The starting design was an antibody Fv, a heavy-chain (HC) and a light-chain (LC) variable domain, set against the cold shock-like protein CspA.

Target sequence: METGIVKWFNDAKGFGFIMPENGGKDLFAHFSEIVGDGHKALIENQRVSYVTAQGAKGPHATQIRAM

Starting design: VH: EVKLVESGGDLVKPGGSLKLSCAASGFTFSYYDMSWVRQTPDKRLEWVATIKASNGSTYYPDSVKGRFTISRDNAKNTLYLQIDSLKSEDTAIYFCARGELEDVEMYWGQGTSVTVSS VL: DIVMTQSPATLSVTPGDRVSLSCRASQTVYLMLHWYQQKSHESPRLLIKFANELESGIPSRFSGSGSGSDFTLSINSVEPEDVGVYYCQNRSGNTYTFGGGTKLEIK

Here is the predicted structure of the unmutated complex.
Amino acid sequence: METGIVKWFNDAKGFGFIMPENGGKDLFAHFSEIVGDGHKALIENQRVSYVTAQGAKGPHATQIRAM
Amino acid sequence: EVKLVESGGDLVKPGGSLKLSCAASGFTFSYYDMSWVRQTPDKRLEWVATIKASNGSTYYPDSVKGRFTISRDNAKNTLYLQIDSLKSEDTAIYFCARGELEDVEMYWGQGTSVTVSS
Amino acid sequence: DIVMTQSPATLSVTPGDRVSLSCRASQTVYLMLHWYQQKSHESPRLLIKFANELESGIPSRFSGSGSGSDFTLSINSVEPEDVGVYYCQNRSGNTYTFGGGTKLEIK
């Protein structure tokens, strides 16, 4: 379980990027990986927990939760 | 080349069961969400199941929940759909579809035909 | 649940015609509206993503517009190869909804 800060999130298209707190490249974040019900979106500068997984276009965030 | 090949479609009686398979090749199967979408005889498309790559979670519409079970075997690059308690409304061509996380494209197989008739 | 309503059900045209196909959602889907084309005996193929972004390899005569709940697919000059059924599609969370389709045919 890792933590990071939401860099930006496009609410209309449902994706954005998370800056890992431990450093490294920004992680892709998709609304379908946000835990919870209803409209799933992230807010710039929101602190989140996540699990890094490998995808077709590189690493991305999964199991994304607001902290 | 990305390929999705569905199989297991058949003529079955109401109340019966059937298991569909989808063989995947040409991409890293374990990286992708996978779905089943069916096309009924009137050409309408209906999504019926998704399984997430990230954690194996499954999702279904209410119309099939409790009767349909999606599963995957990443070692065999194969997606499955177990269909129980078959109804006439389940008659359709069933497509295997590769979902997308970073791109929105669903990539579709060629379909396998299921007919539910007395 | 989201309901996607497409109109017209069938559109009969002459090559070279300009056509517009409508897709209306029962609630806002933002830009998460995608268009697929299905030709006879083929599986559906993505044409337009996020309402207005043309997919790679798709002819420029296709375009999309709209946001929220009211969307349009346009074909500037229909060609005979465009015959098929067109579907709008939305993903909400981990669920998917398709419109009922618009059949495009040549007179």

All structures and binding outcomes here were computed, not measured. Numbering is sequential along each chain, and residues without an HC or LC label belong to the target.

The light chain covered the target's A12–K13 loop and the aromatics F15 and F31, with LC E53 forming a salt bridge to K13. HC K52 and HC S54 held the short helix at S32 and E33, although HC D33 sat close to the like charge of E33. CDR-H3 lay across F28, H30, H60 and K57, and CDR-H1 rested on Q54 to A56.

## Variant 1: LC 50 and 93

LC F50→L + LC G93→I was predicted to impair binding severely. LC F50 had packed against K13 and F15, while LC G93 only grazed F31 and S32. The variant could not be placed reliably on the target. Losing the ring or crowding the glycine's spot could each be responsible.

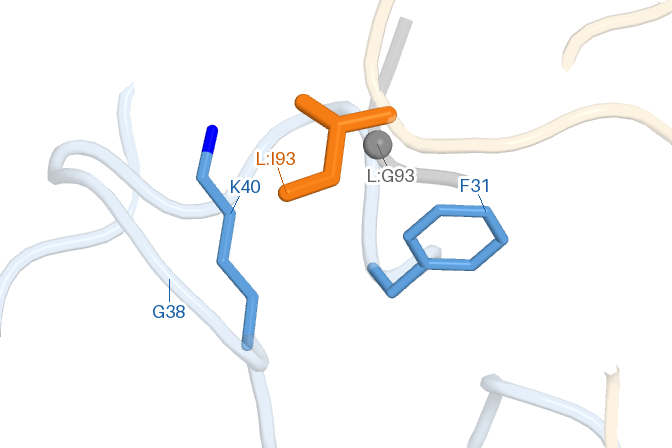
LC G93→I beside target F31, G38 and K40, with the old side chain gray, the new one orange and the target's residues blue. Here and below, any dashes link polar atoms that lie close in one sampled model; a bond that most other predictions lack is treated as absent in the text.

## Variant 2: HC 99 and 104

HC G99→N + HC V104→Q was superior by the score and became the best design so far. Neither original residue had a lasting contact with the target. HC N99 still had none, but HC Q104 hydrogen-bonded to H30. That bond is a plausible source of the gain, though the two mutations were not tested separately.

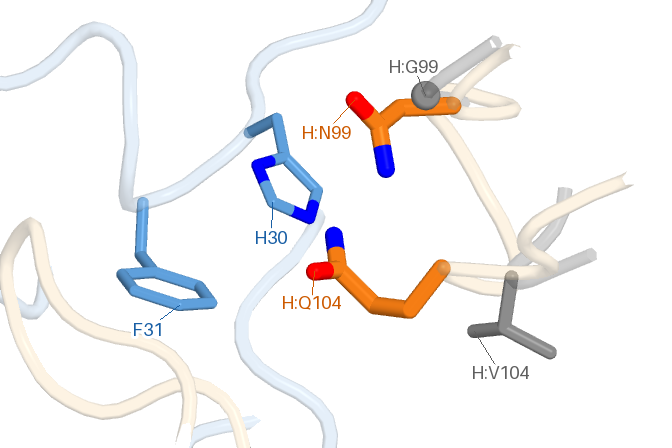
HC V104→Q and HC G99→N with target H30 and F31.

## Variant 3: LC 32

On its own, LC M32→I was predicted to impair binding and was not kept. The methionine in CDR-L1 had touched A12, K13 and F31. The shorter, branched isoleucine lost A12, and new packing between HC Q104 and H30 apparently did not compensate.

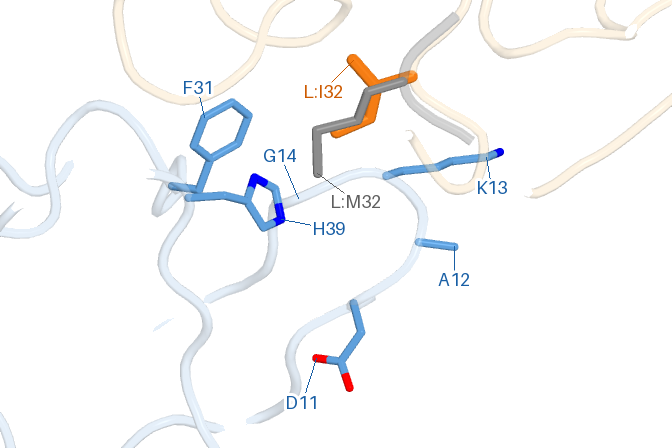
LC M32→I among target A12, K13, F31 and their neighbors.

## Variant 4: HC 104

HC Q104→N proved inferior by the score. The hydrogen bond to H30 survived, but HC L101 lost its packing on H60. An amide one carbon shorter may have needed the loop to shift to reach the same partner.

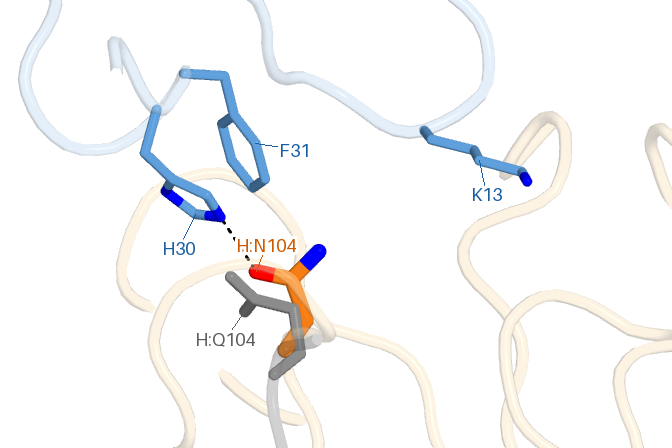
HC Q104→N with target K13, H30 and F31.

## Variant 5: LC 91

LC R91→Q was predicted to improve binding and was carried forward. In CDR-L3, both side chains packed on F31, so the contacts do not explain the gain. A neutral residue may simply be easier to bury there than a charged arginine.

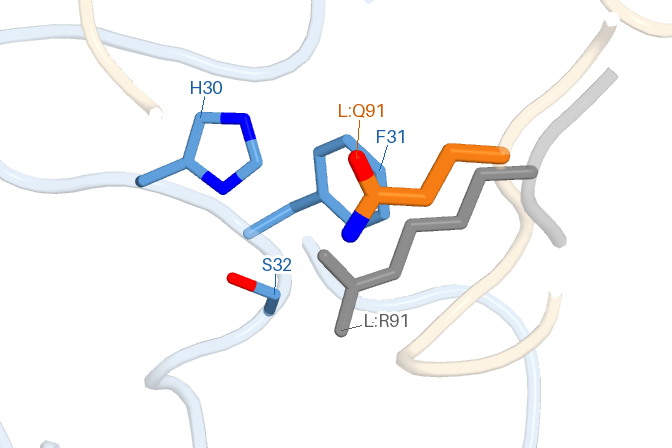
LC R91→Q next to target H30, F31 and S32.

## Variant 6: HC 55

HC N55→V left predicted binding about the same and was not adopted. The asparagine in CDR-H2 had no stable partner and the valine merely brushed Q63, as might be expected at the rim of an interface.

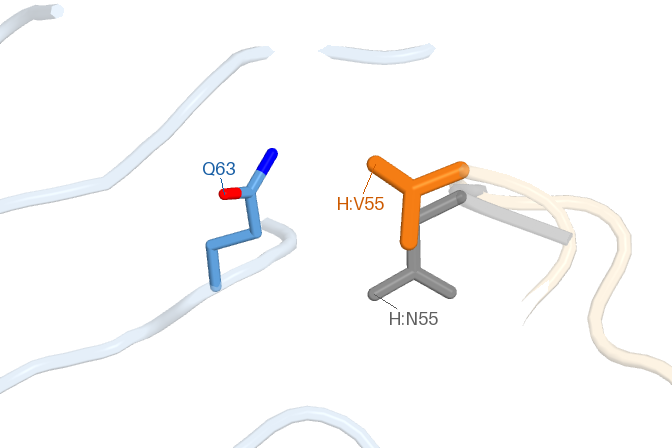
HC N55→V near target Q63.

## Variant 7: HC 101 and LC 30

HC L101→H + LC Y30→F scored as inferior to the best design so far. The leucine had packed on H30, whereas the histidine made a backbone hydrogen bond to that residue and packed on E33 and H60. LC F30 kept the tyrosine's contacts with A12 and H39. The cost could lie in burying a polar ring or in removing the tyrosine hydroxyl.

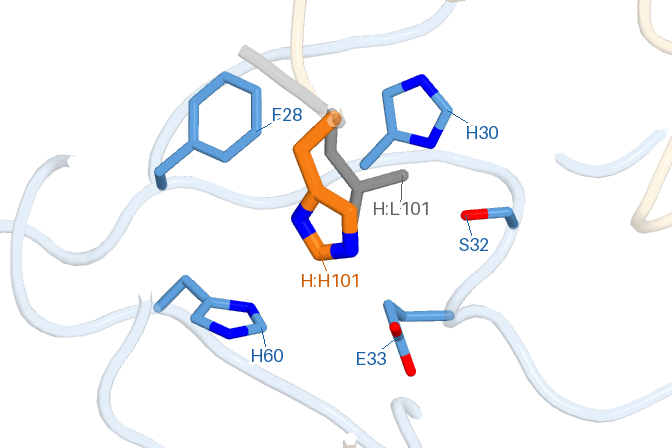
HC L101→H among target F28, H30, S32, E33 and H60.

## Variant 8: HC 101

Predicted binding was impaired by HC L101→F. The phenylalanine packed on F28 and H60 but gave up H30. With the previous variant, this suggests that leucine fits against H30 better than a rigid ring does.

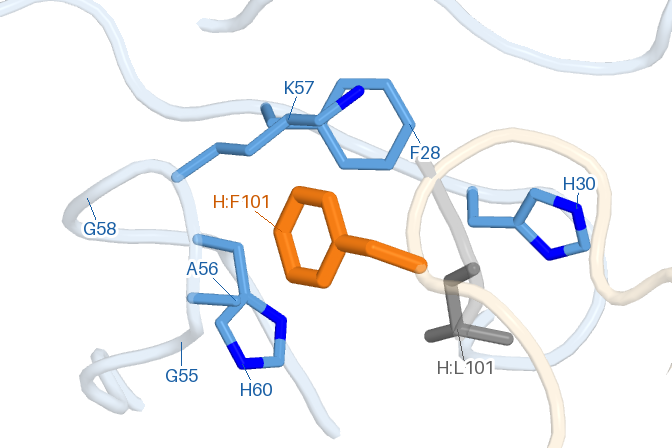
HC L101→F with target F28, H30, H60 and the G55–G58 stretch.

## Variant 9: HC 31, LC 32 and LC 50

HC Y31→R + LC M32→F + LC F50→M was far inferior by the score. No dependable binding arrangement emerged. The mutations disturbed three packing sites at once: HC Y31 on Q54 to A56, LC M32 on A12, K13 and F31, and LC F50 on K13 and F15. None can be singled out.

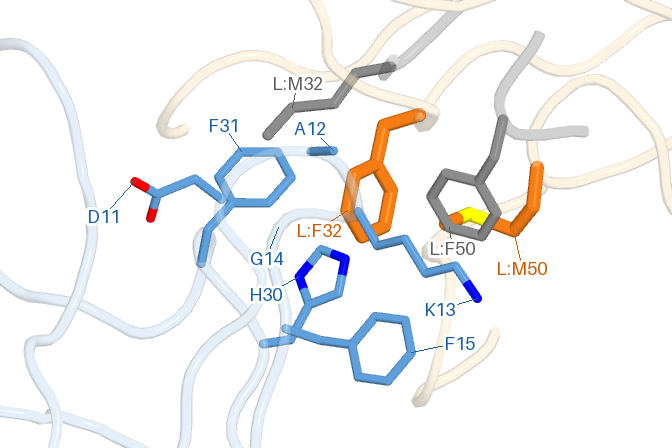
LC M32→F and LC F50→M with target D11 to F15, H30 and F31.

## Variant 10: HC 101, LC 30 and LC 50

HC L101→M + LC Y30→F + LC F50→S was predicted to impair binding sharply. The originals had packed on H30, on A12 and H39, and on K13 and F15, respectively, but the variant's position on the target was uncertain. Serine is the most drastic change, as it offers little surface to cover F15, though it was not tested alone.

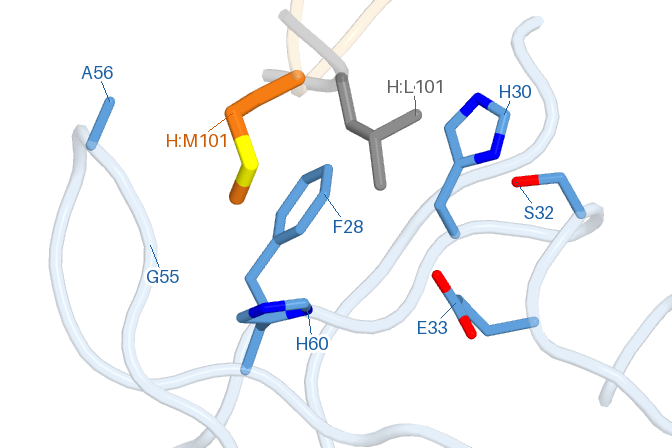
HC L101→M amid target residues including F28, H30 and H60.

## Variant 11: LC 31 and 94

With LC L31→Y + LC N94→K, the design was greatly inferior by the score. LC Y31 kept the backbone hydrogen bond and packing with A12 but lost the leucine's contact with K13. LC K94 hydrogen-bonded to the backbone of I34 and G36, where the asparagine had bonded to that of S32. The new bonds apparently did not replace what was lost.

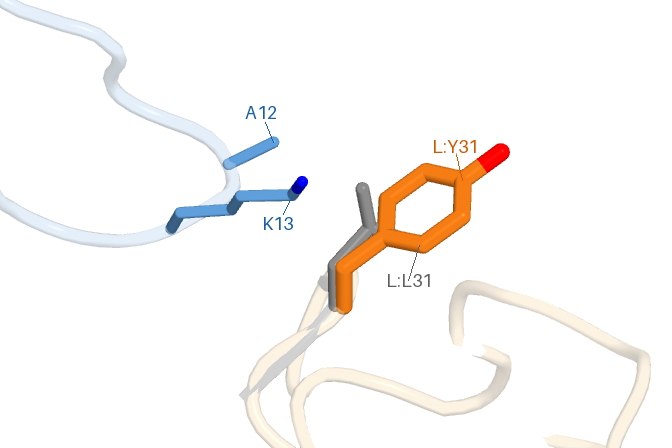
LC L31→Y beside target A12 and K13.

## Variant 12: HC 102, LC 30 and LC 50

HC E102→L + LC Y30→G + LC F50→E heavily impaired predicted binding. The complex again had no trustworthy geometry. HC E102 had packed on F28, and the two light-chain rings had covered A12, H39, K13 and F15. Removing both rings probably cost more than a glutamate near K13 could repay.

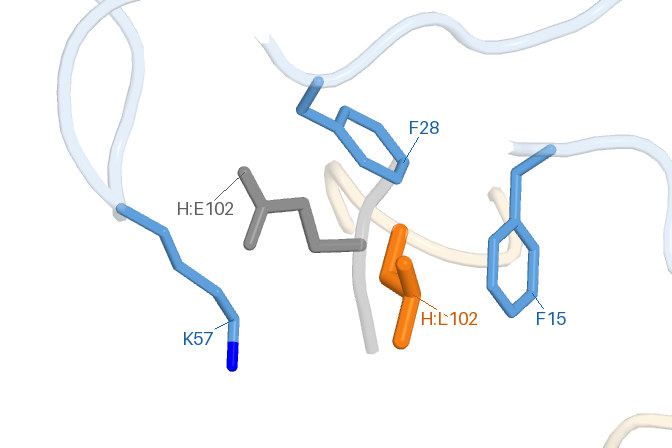
HC E102→L with target F15, F28 and K57.

## Variant 13: HC 100, LC 29 and LC 32

HC E100→D + LC V29→I + LC M32→I came out superior by the score, and all three mutations were kept. HC D100 lost the glutamate's faint contact with A56 and K57, and LC 29 had no regular target contact before or after. LC I32 again held K13 and F31 without A12, and HC Y32 lost its packing on A56.

These contacts do not account for the gain. Since LC M32→I had been unfavorable alone in an earlier background, its companions or that changed background may have helped indirectly, perhaps through loop shape.

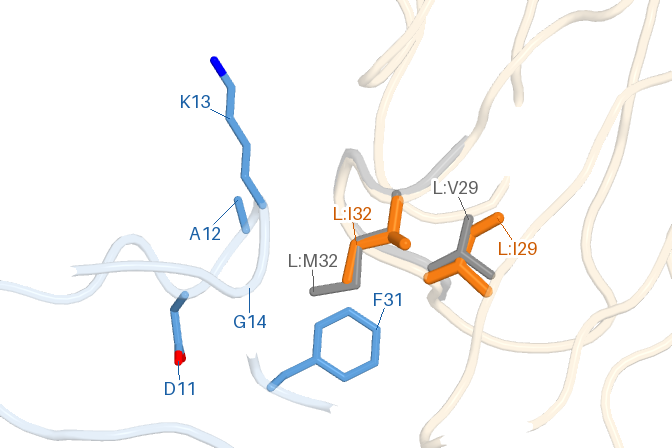
LC M32→I and LC V29→I with target D11 to G14 and F31.

## Variant 14: HC 103 and LC 32

HC D103→E + LC I32→F was predicted to impair binding. HC E103 kept the salt bridge to K57 and added packing on it. LC F32 touched A12, G14 and H39 as well as K13 and F31. The extra contacts may reflect crowding more than a good fit.

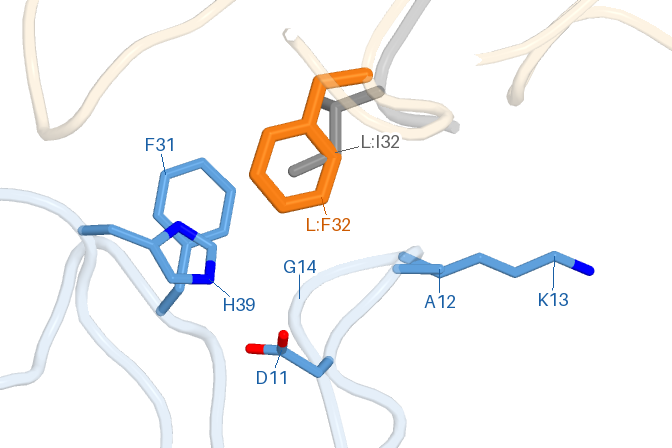
LC I32→F among target D11 to G14, F31 and H39.

## Variant 15: LC 50

LC F50→W scored about level with the best design so far, so the phenylalanine stayed. Tryptophan packed on the same K13 and F15, suggesting that this CDR-L2 site has room for a larger ring but gains little from it.

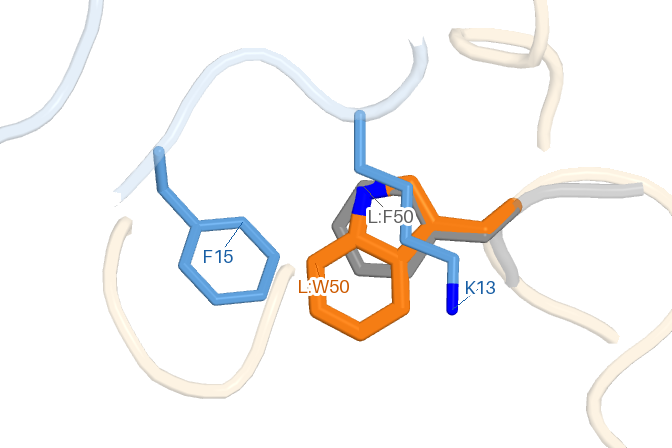
LC F50→W against target K13 and F15.

## Variant 16: HC 54, LC 30 and LC 50

HC S54→G + LC Y30→H + LC F50→Y was inferior by a wide margin in the score. HC G54 lost the serine's hydrogen bond to E33 and its packing on T62, while LC H30 kept A12 but lost H39. LC Y50 still packed on K13 and F15, and HC E102 gained a salt bridge to K57. The losses at the first two sites are the likelier cause.

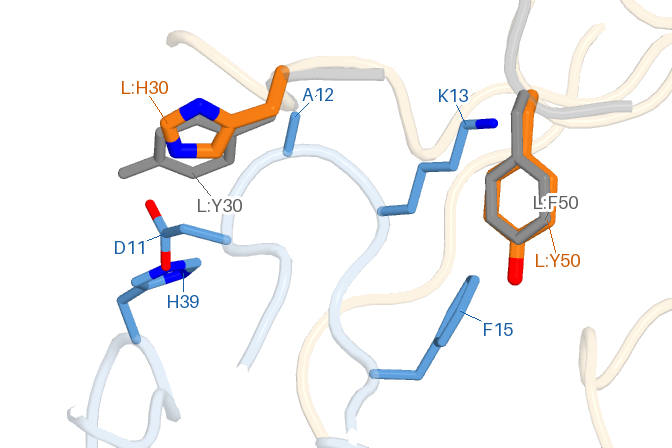
LC F50→Y and LC Y30→H with target D11, A12, K13, F15 and H39.

## The final design

Variant 13 was the best overall, far superior to the start by the score and with a confidently modelled interface. It carried HC G99→N + HC E100→D + HC V104→Q + LC V29→I + LC M32→I + LC R91→Q.

Final design: VH: EVKLVESGGDLVKPGGSLKLSCAASGFTFSYYDMSWVRQTPDKRLEWVATIKASNGSTYYPDSVKGRFTISRDNAKNTLYLQIDSLKSEDTAIYFCARNDLEDQEMYWGQGTSVTVSS VL: DIVMTQSPATLSVTPGDRVSLSCRASQTIYLILHWYQQKSHESPRLLIKFANELESGIPSRFSGSGSGSDFTLSINSVEPEDVGVYYCQNQSGNTYTFGGGTKLEIK

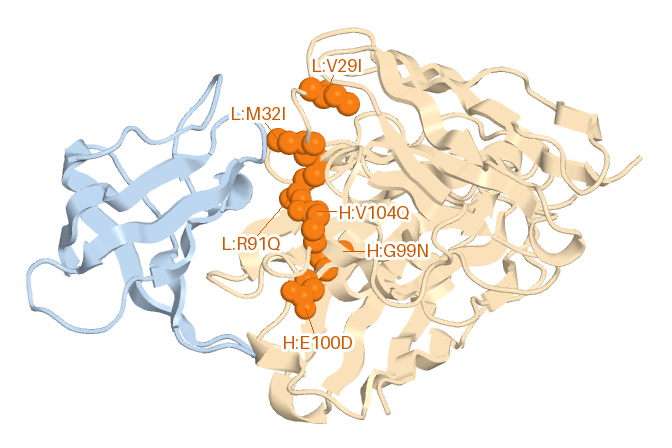
The whole final complex, with the target pale blue, the binder pale orange and the side chains that differ from the start as orange spheres.

## What this target wants

The predictions favor nonpolar cover over A12, K13, F15 and F31. That means an aromatic at LC 50 (phenylalanine or tryptophan), tyrosine at LC 30, leucine at LC 31 and an aliphatic residue at LC 32, with neutral glutamine preferred to arginine at LC 91. Against H30 they favor leucine at HC 101. Glutamine beat asparagine at HC 104, although its bond to H30 was not among the final contacts.

Around this core, the best model kept HC Y31 on Q54 to A56 and HC E102 on F28 and K57. Salt bridges joined LC E53 to K13, HC D103 to K57 and HC K52 to E33, and small polar side chains at HC 54 and LC 94 hydrogen-bonded to the helix.

The predictions argue against a non-aromatic residue at LC 50, since every such variant lost a reliable placement, though always alongside other mutations. They also disfavor rings at HC 101 and, less certainly, at LC 31 and LC 32, where added bulk never came with better predicted binding.